Single replacements in a nanobody directed at an S4 domain protein

The target was an RNA-binding S4 domain-containing protein from a Chitinophagaceae bacterium.

Target sequence: MEKEKLRLDKYLWAIRLFKTRSQAGDACDNGKVKFNRENTKASRSVQVGDEYEVKTENKRWVIKVTGLLFKRVQYIDAIKFYTDITPPEELDRIQFQAAVFHTGKRMSKQGRPSKKDKRDLDSFMDI

Starting nanobody, numbered sequentially along the chain: DVQLQASGGGSVQAGGSLRLSCVASQNVFINTIVGWYRQVPGSQRERVALITADKTYYAGSVEGRFTISRDNAKNSIYLQMNNLKPEDSAVYYCRANFFQDYWGQGTQVTVSS

A model of the two together, with the target as the first chain:
């Protein structure tokens, strides 16, 4: 009754942005989670309306909390507790990286070593 | 397991219209980022239209001609394409990005002069 506080690491794990609560906590401790563009602690109390920047392995999320979630649920239910407000430029970055990786493998089918092709693609992506 | 199925492509003359549909096997378009992309052979997929929580984005080449919409009750997103040009010919892919990046199988749009 006195406000059950929802820790940020628990919330991020519950909505499935991280596979384990420990990974969510590590992300906070390693500066991969920001509130108001500043690093934030795993123990921060989550509130509806909070906006977080969350860097996961494959995506730099921006989310808005729409509901408090204290237990891990399936993906289809998890999406009811946040709104994904990630800028479209990040979606473009994700798509471009996947396409470049796929193109590298297709380039290697032309008889060139795939390891070397990957290195060339990494140089190209720096542009 | 999430599956996206795109449809509605076809052949039309320049100036014509088509409506693309993408249905999801589960209600995954709510609160997620969804959109349409297109690809011409030998090129990267390019973003055509995207819906985020509160904004809709269009590529400049289609703005004013294409309209993206979302119907959560039908687990569907749509792309209304008006005043089609030969340059719009491509395979069109729907996308949903939430836990993973999900793509439809594509639907061919061919616009002839």
């Amino acid at each position: 009754m006195e406000k059950e506080k929802l820790r940020l690491d628990k919330y991020l794990w519950a909505i499935r942005l991280f596979k384990t609560r420990s990974q969510a906590g590590d992300a906070c401790d390693n500066g991969k989670v920001k509130f108001n563009r500043e690093n934030t602690k795993a123990s921060r109390s989550v509130q509806v309306g909070d906006e977080y920047e969350v860097k996961t392995e494959n995506k730099r999320w921006v989310i808005k909390v729409t509901g408090l979630l204290f237990k891990r649920v399936q993906y289809i239910d998890a999406i009811k507790f946040y709104t994904d407000i990630t800028p479209p430029e990040e979606l473009d970055r994700i798509q471009f990286q996947a396409a470049v990786f796929h193109t590298g493998k297709r380039m290697s089918k032309q008889g060139r070593p795939s390891k070397k092709d990957k290195r060339d693609l990494d140089s190209f992506m720096d542009i | 397991d999430v599956q996206l199925q795109a449809s509605g492509g076809g052949s039309v003359q320049a100036g014509g219209s088509l409506r693309l549909s993408c249905v999801a096997s589960q209600n995954v378009f709510i609160n997620t980022i969804v959109g349409w992309y297109r690809q011409v052979p030998g090129s990267q997929r390019e973003r055509v239209a995207l819906i985020t929580a509160d904004k809709t984005y269009y590529a400049g080449s289609v703005e004013g001609r294409f309209t993206i919409s979302r119907d959560n009750a039908k687990n569907s997103i749509y792309l209304q394409m008006n005043n089609l040009k030969p340059e719009d010919s491509a395979v069109y892919y729907c996308r949903a990005n939430f836990f993973q990046d999900y793509w439809g199988q594509g639907t061919q749009v061919t616009v002839s002069s």

All structures and binding effects described here were computed, and none is an experimental observation.

The first mutant, F98Y in CDR3, was predicted to leave binding essentially unchanged. Either ring rested against target Y75, and the added hydroxyl found no steady partner. The starting sequence remained the working design.

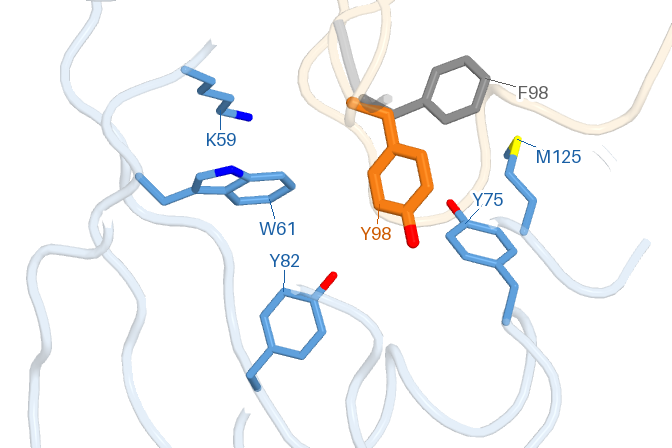
F98Y near target Y75, with the old side chain (gray) overlaid on the new pose, the new side chain in orange and target residues in blue. Only one of the repeated predictions is pictured each time, with dashes for its possible hydrogen bonds; only those that persist from model to model count as bonds in the text.

In CDR1, I33V was predicted to be tolerated without benefit and was not retained. Isoleucine had touched target D84, T86 and L91, whereas the shorter valine reached only D84 and L91. Contacts gained elsewhere, including a hydrogen bond from binder N31 to target T83, may have offset the loss.

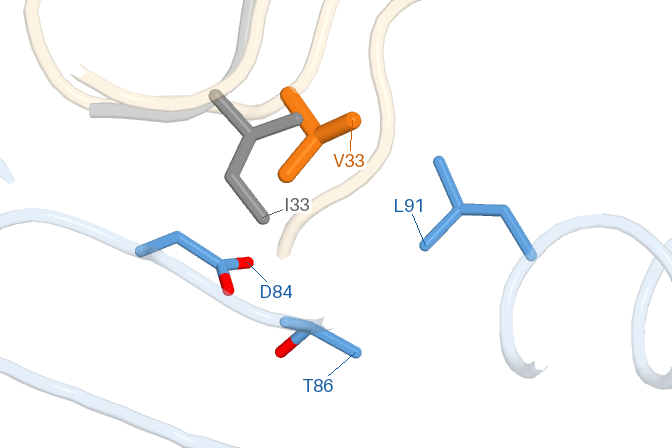
I33V beside target D84, T86 and L91.

The CDR2 replacement A53G was predicted to strengthen binding and entered the working design. Alanine had lain against target T83, while glycine formed a main-chain hydrogen bond with the backbone of target D84. Binder N31 also gained contacts with target Y82 and T83. Removing the methyl group probably let the nanobody settle closer to this strand.

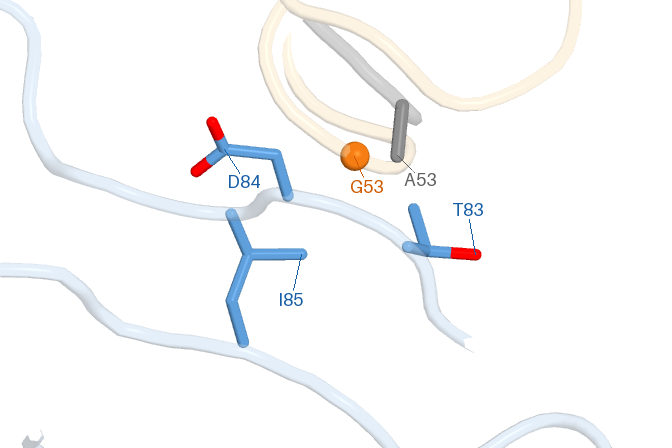
A53G beside target T83, D84 and I85.

No appreciable change in binding was predicted for V28I in CDR1, so valine stayed. It had contacted target I76, and the larger isoleucine only grazed target I76 and I79, suggesting a peripheral position.

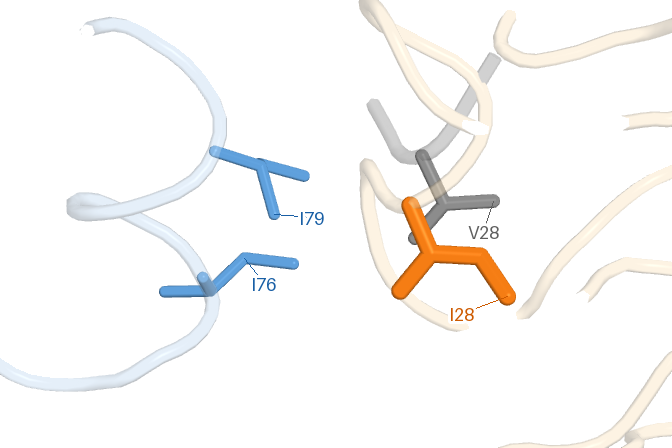
V28I near target I76 and I79.

I33E was predicted to be severely damaging and was discarded. The mutant could not be placed reliably on the target, so its contacts were unknown. A plausible cause was the introduction of a negative charge beside the target's acidic D84 and nonpolar L91.

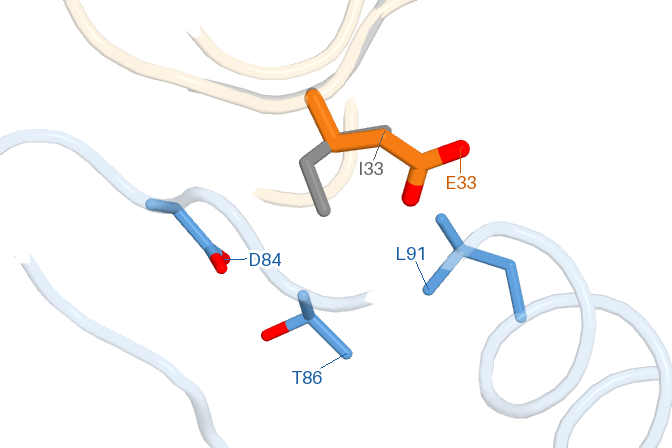
I33E overlaid on the earlier design's pose, with target D84, T86 and L91.

Histidine at the same position, I33H, was predicted to weaken binding greatly. It touched target D84, I85, T86 and L91 and hydrogen-bonded to D84 and the T86 backbone. However, binder N31 lost its packing against target Y82, and binder T52 lost its hold on target I85. The bulky polar ring apparently made its contacts at its neighbours' expense, and isoleucine was kept.

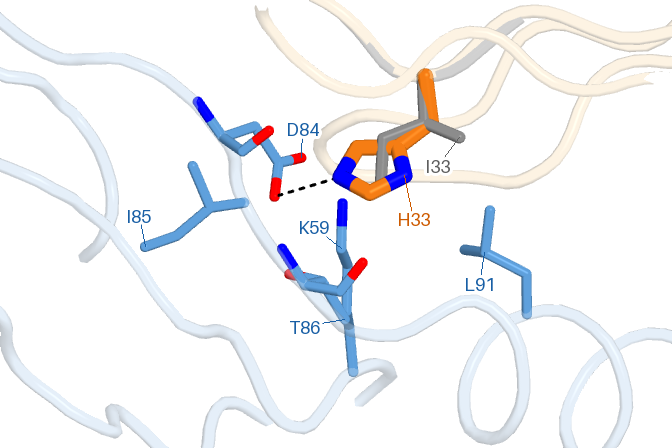
I33H with target D84, I85, T86 and L91, the old binder overlaid on the new pose.

Q100G in CDR3 was predicted to be advantageous and joined A53G in the working design. Neither residue touched the target consistently, and binder L50 and T52 actually lost some contacts, so the interface did not explain the gain. Glycine may have eased the loop's conformation.

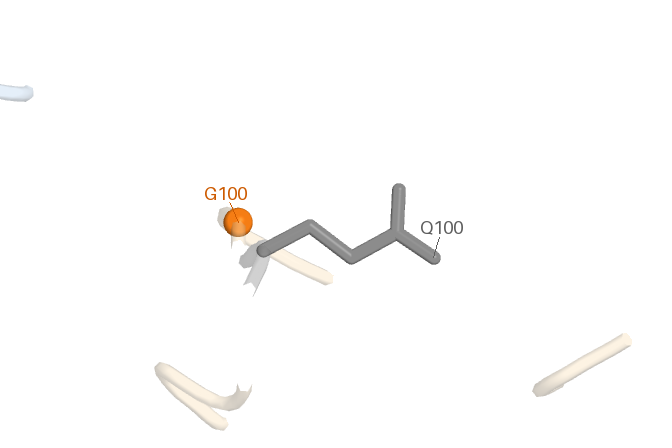
Q100G, with no target residue near enough to be drawn.

Weaker binding was predicted for F98S, which was set aside. Phenylalanine had covered Y75, I76 and I79 on a target helix, whereas serine merely brushed target K59 and W61. The small polar side chain presumably left that hydrophobic patch exposed.

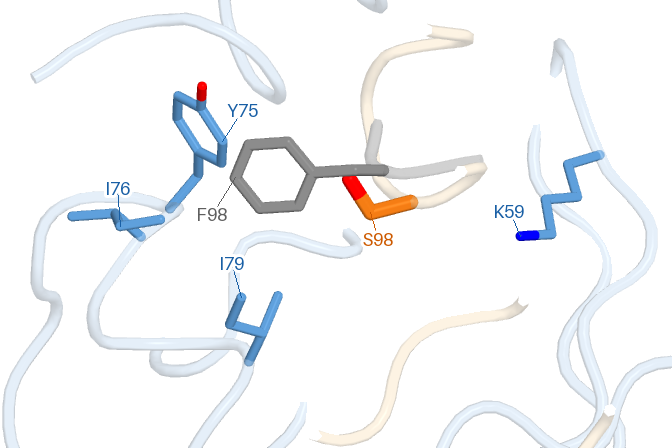
F98S with target K59, Y75, I76 and I79.

The CDR1 mutant N31Y was predicted to be damaging and was not carried forward. Asparagine had hydrogen-bonded to target T83 and to the backbone at I79, Y82 and D84, the last through its own main chain. Tyrosine lost these bonds and leaned on target I79 and K80, probably because its ring could not fit against the strand.

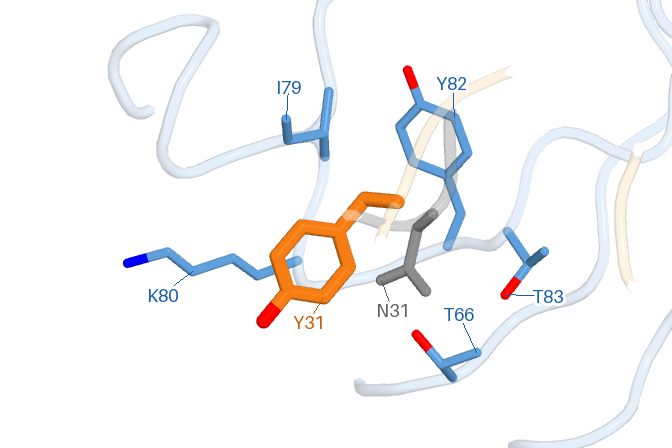
N31Y among target I79, K80, Y82 and T83.

Y57F in CDR2 was predicted to be neutral, and the working design kept its tyrosine. Both rings lay against target P88, which suggested that the hydroxyl contributed little.

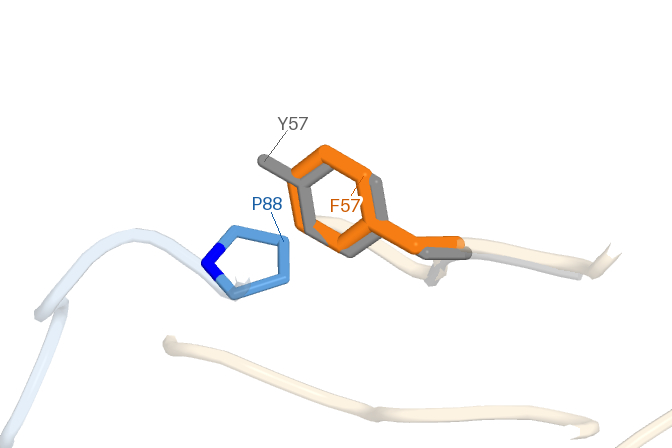
Y57F beside target P88.

The replacement N31L was predicted to weaken binding and was rejected. Leucine touched only target I79 and reproduced none of asparagine's hydrogen bonds. Because the two residues are similar in size, this pointed to a need for the polar amide as well as a close fit.

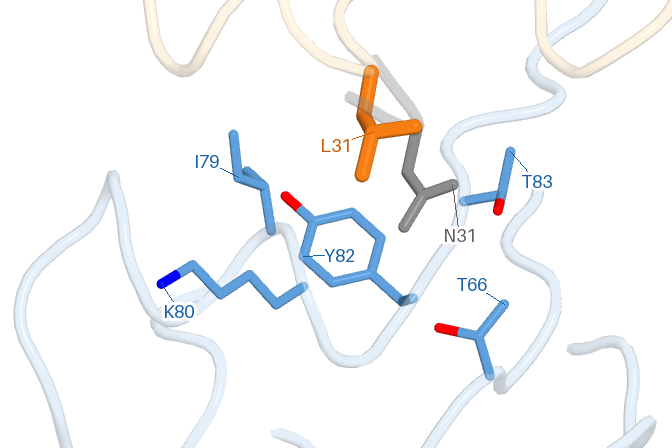
N31L among target I79, K80, Y82 and T83.

For G53V the predicted effect was damaging, and glycine was retained. Valine pressed against target T83 in place of the backbone bond to D84, the pose shifted, and binder N31 lost its hydrogen bonds to target Y82 and T83. The branched side chain seemed to hold the nanobody away from the strand.

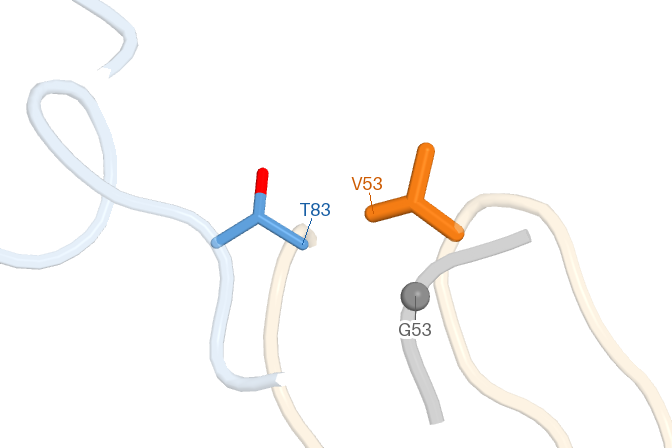
G53V beside target T83, the old binder overlaid on the new pose.

G53P was predicted to weaken binding sharply and was also dropped. Proline likewise met target T83 and cost binder N31 the same hydrogen bonds, while binder Y37 lost contact with target Q95. Its constrained backbone and missing amide hydrogen may explain why it fared worse than valine.

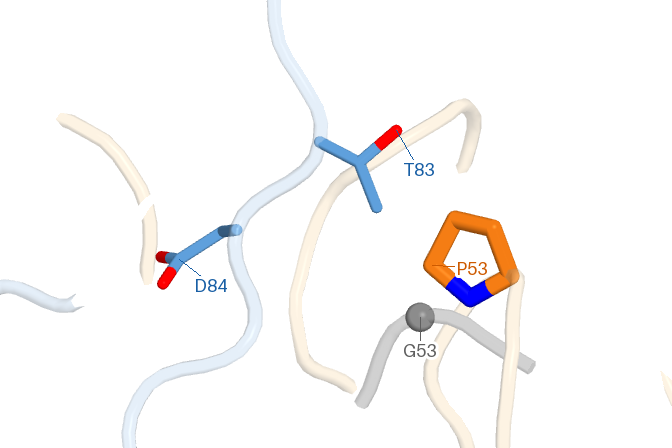
G53P beside target T83 and D84, the old binder overlaid on the new pose.

The mutant I33S was predicted to be damaging and was not adopted. Serine hydrogen-bonded to target D84 and still touched L91, but no longer packed against D84 or T86. The new bond apparently did not repay the loss of nonpolar surface.

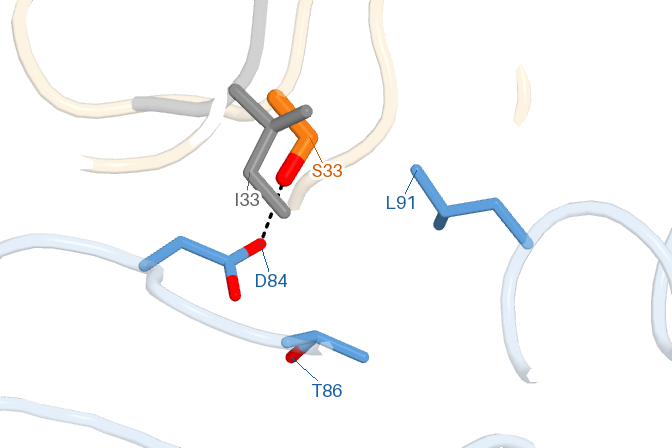
I33S beside target D84, T86 and L91.

Stronger binding was predicted for I33P, which was added to the working design. Proline kept contact with target D84 and L91, while binder L50 now reached target L91 and binder T52 settled against target T86. The backbone bond between binder G53 and target D84 was lost. Since valine had touched the same residues as proline without benefit, the gain may have come from the ring stiffening CDR1 in a suitable shape.

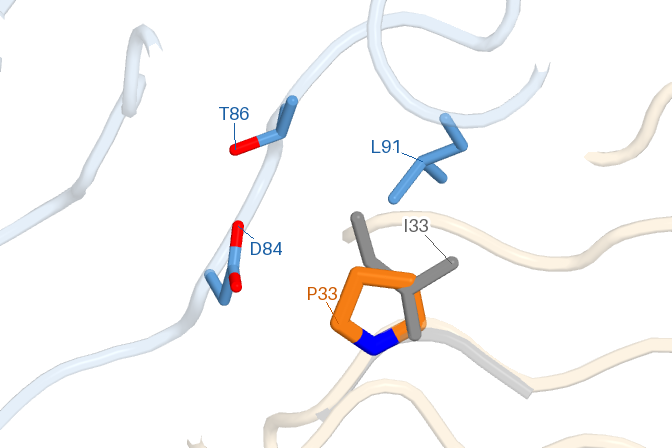
I33P beside target D84, T86 and L91.

In CDR2, T52H was predicted to weaken binding, so threonine stayed. It had rested on target T86 and hydrogen-bonded to the backbone of I85 and T86. Histidine gave up these interactions and met target P88, which binder Y57 ceased to touch. A small hydroxyl-bearing residue appeared better suited to this target loop.

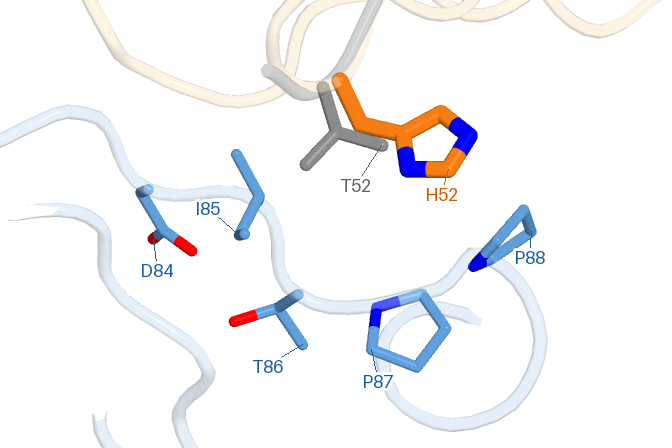
T52H alongside target I85, T86, P87 and P88.

R95W in CDR3 was predicted to be tolerated, with no gain to warrant keeping it. Tryptophan preserved the packing against target L91 but lost arginine's hydrogen bond to its backbone. The pose shifted, and target Q95 exchanged a hydrogen bond with binder R45 for one with binder Y37, so the changes may have roughly cancelled.

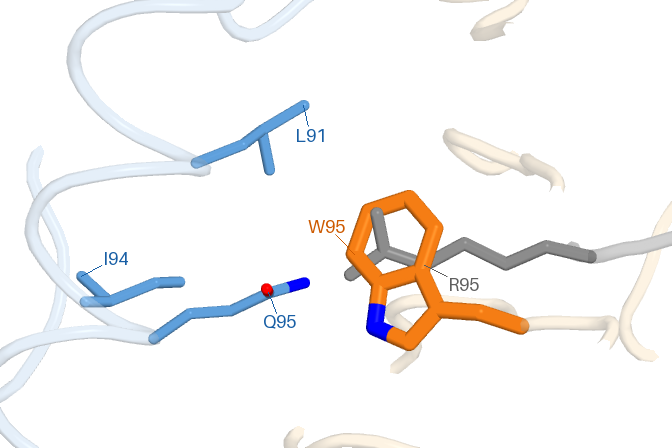
Binder R95W with target L91, I94 and Q95.

Predicted binding was much the same with F99H in CDR3, and the working design stood. Phenylalanine had contacted target R16, L17, W61 and Y75. Histidine kept W61 and Y75 and added a hydrogen bond to target Y82, which perhaps compensated for its smaller footprint.

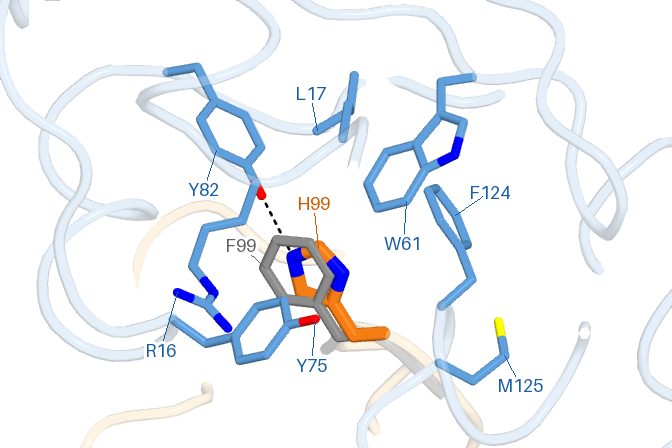
F99H among target R16, L17, W61, Y75 and Y82.

The best design overall combined I33P, A53G and Q100G. It was predicted to bind far more favorably than the starting nanobody, and its interface was modelled with confidence.

Final sequence: DVQLQASGGGSVQAGGSLRLSCVASQNVFINTPVGWYRQVPGSQRERVALITGDKTYYAGSVEGRFTISRDNAKNSIYLQMNNLKPEDSAVYYCRANFFGDYWGQGTQVTVSS

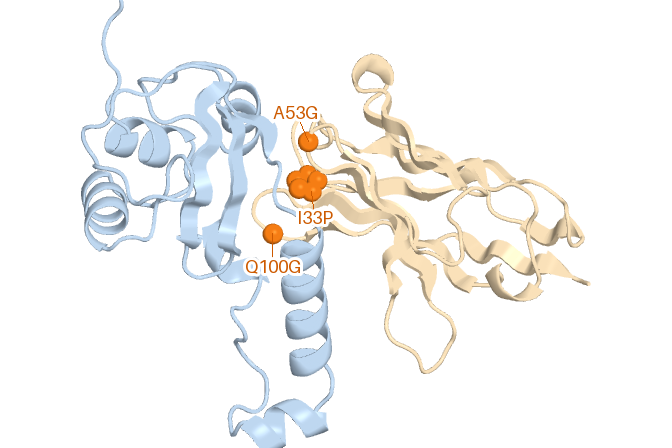
The final complex, with the target in pale blue, the binder in pale orange and side chains that differ from the start as orange spheres.

Taken together, the predictions favored a close fit along the target's strand and loop from Y82 to T86. On the binder, this meant asparagine at 31 and threonine at 52 for hydrogen bonding, glycine at 53 for room, and a compact nonpolar residue at 33, preferably proline, against target D84 and L91. In CDR3 they favored an aromatic ring at 98 over the helix bearing target Y75, either phenylalanine or histidine at 99, arginine or tryptophan at 95, and glycine at 100. Either tyrosine or phenylalanine served at binder position 57. The modelled interface also included untested contacts, notably a salt bridge from binder R47 to target D92, a hydrogen bond from binder N97 to target K59, and framework contacts around target Q95. The binder replacements to avoid, by these predictions, were charged or polar residues at 33, added bulk at 52 or 53, loss of the amide at 31 and loss of the ring at 98.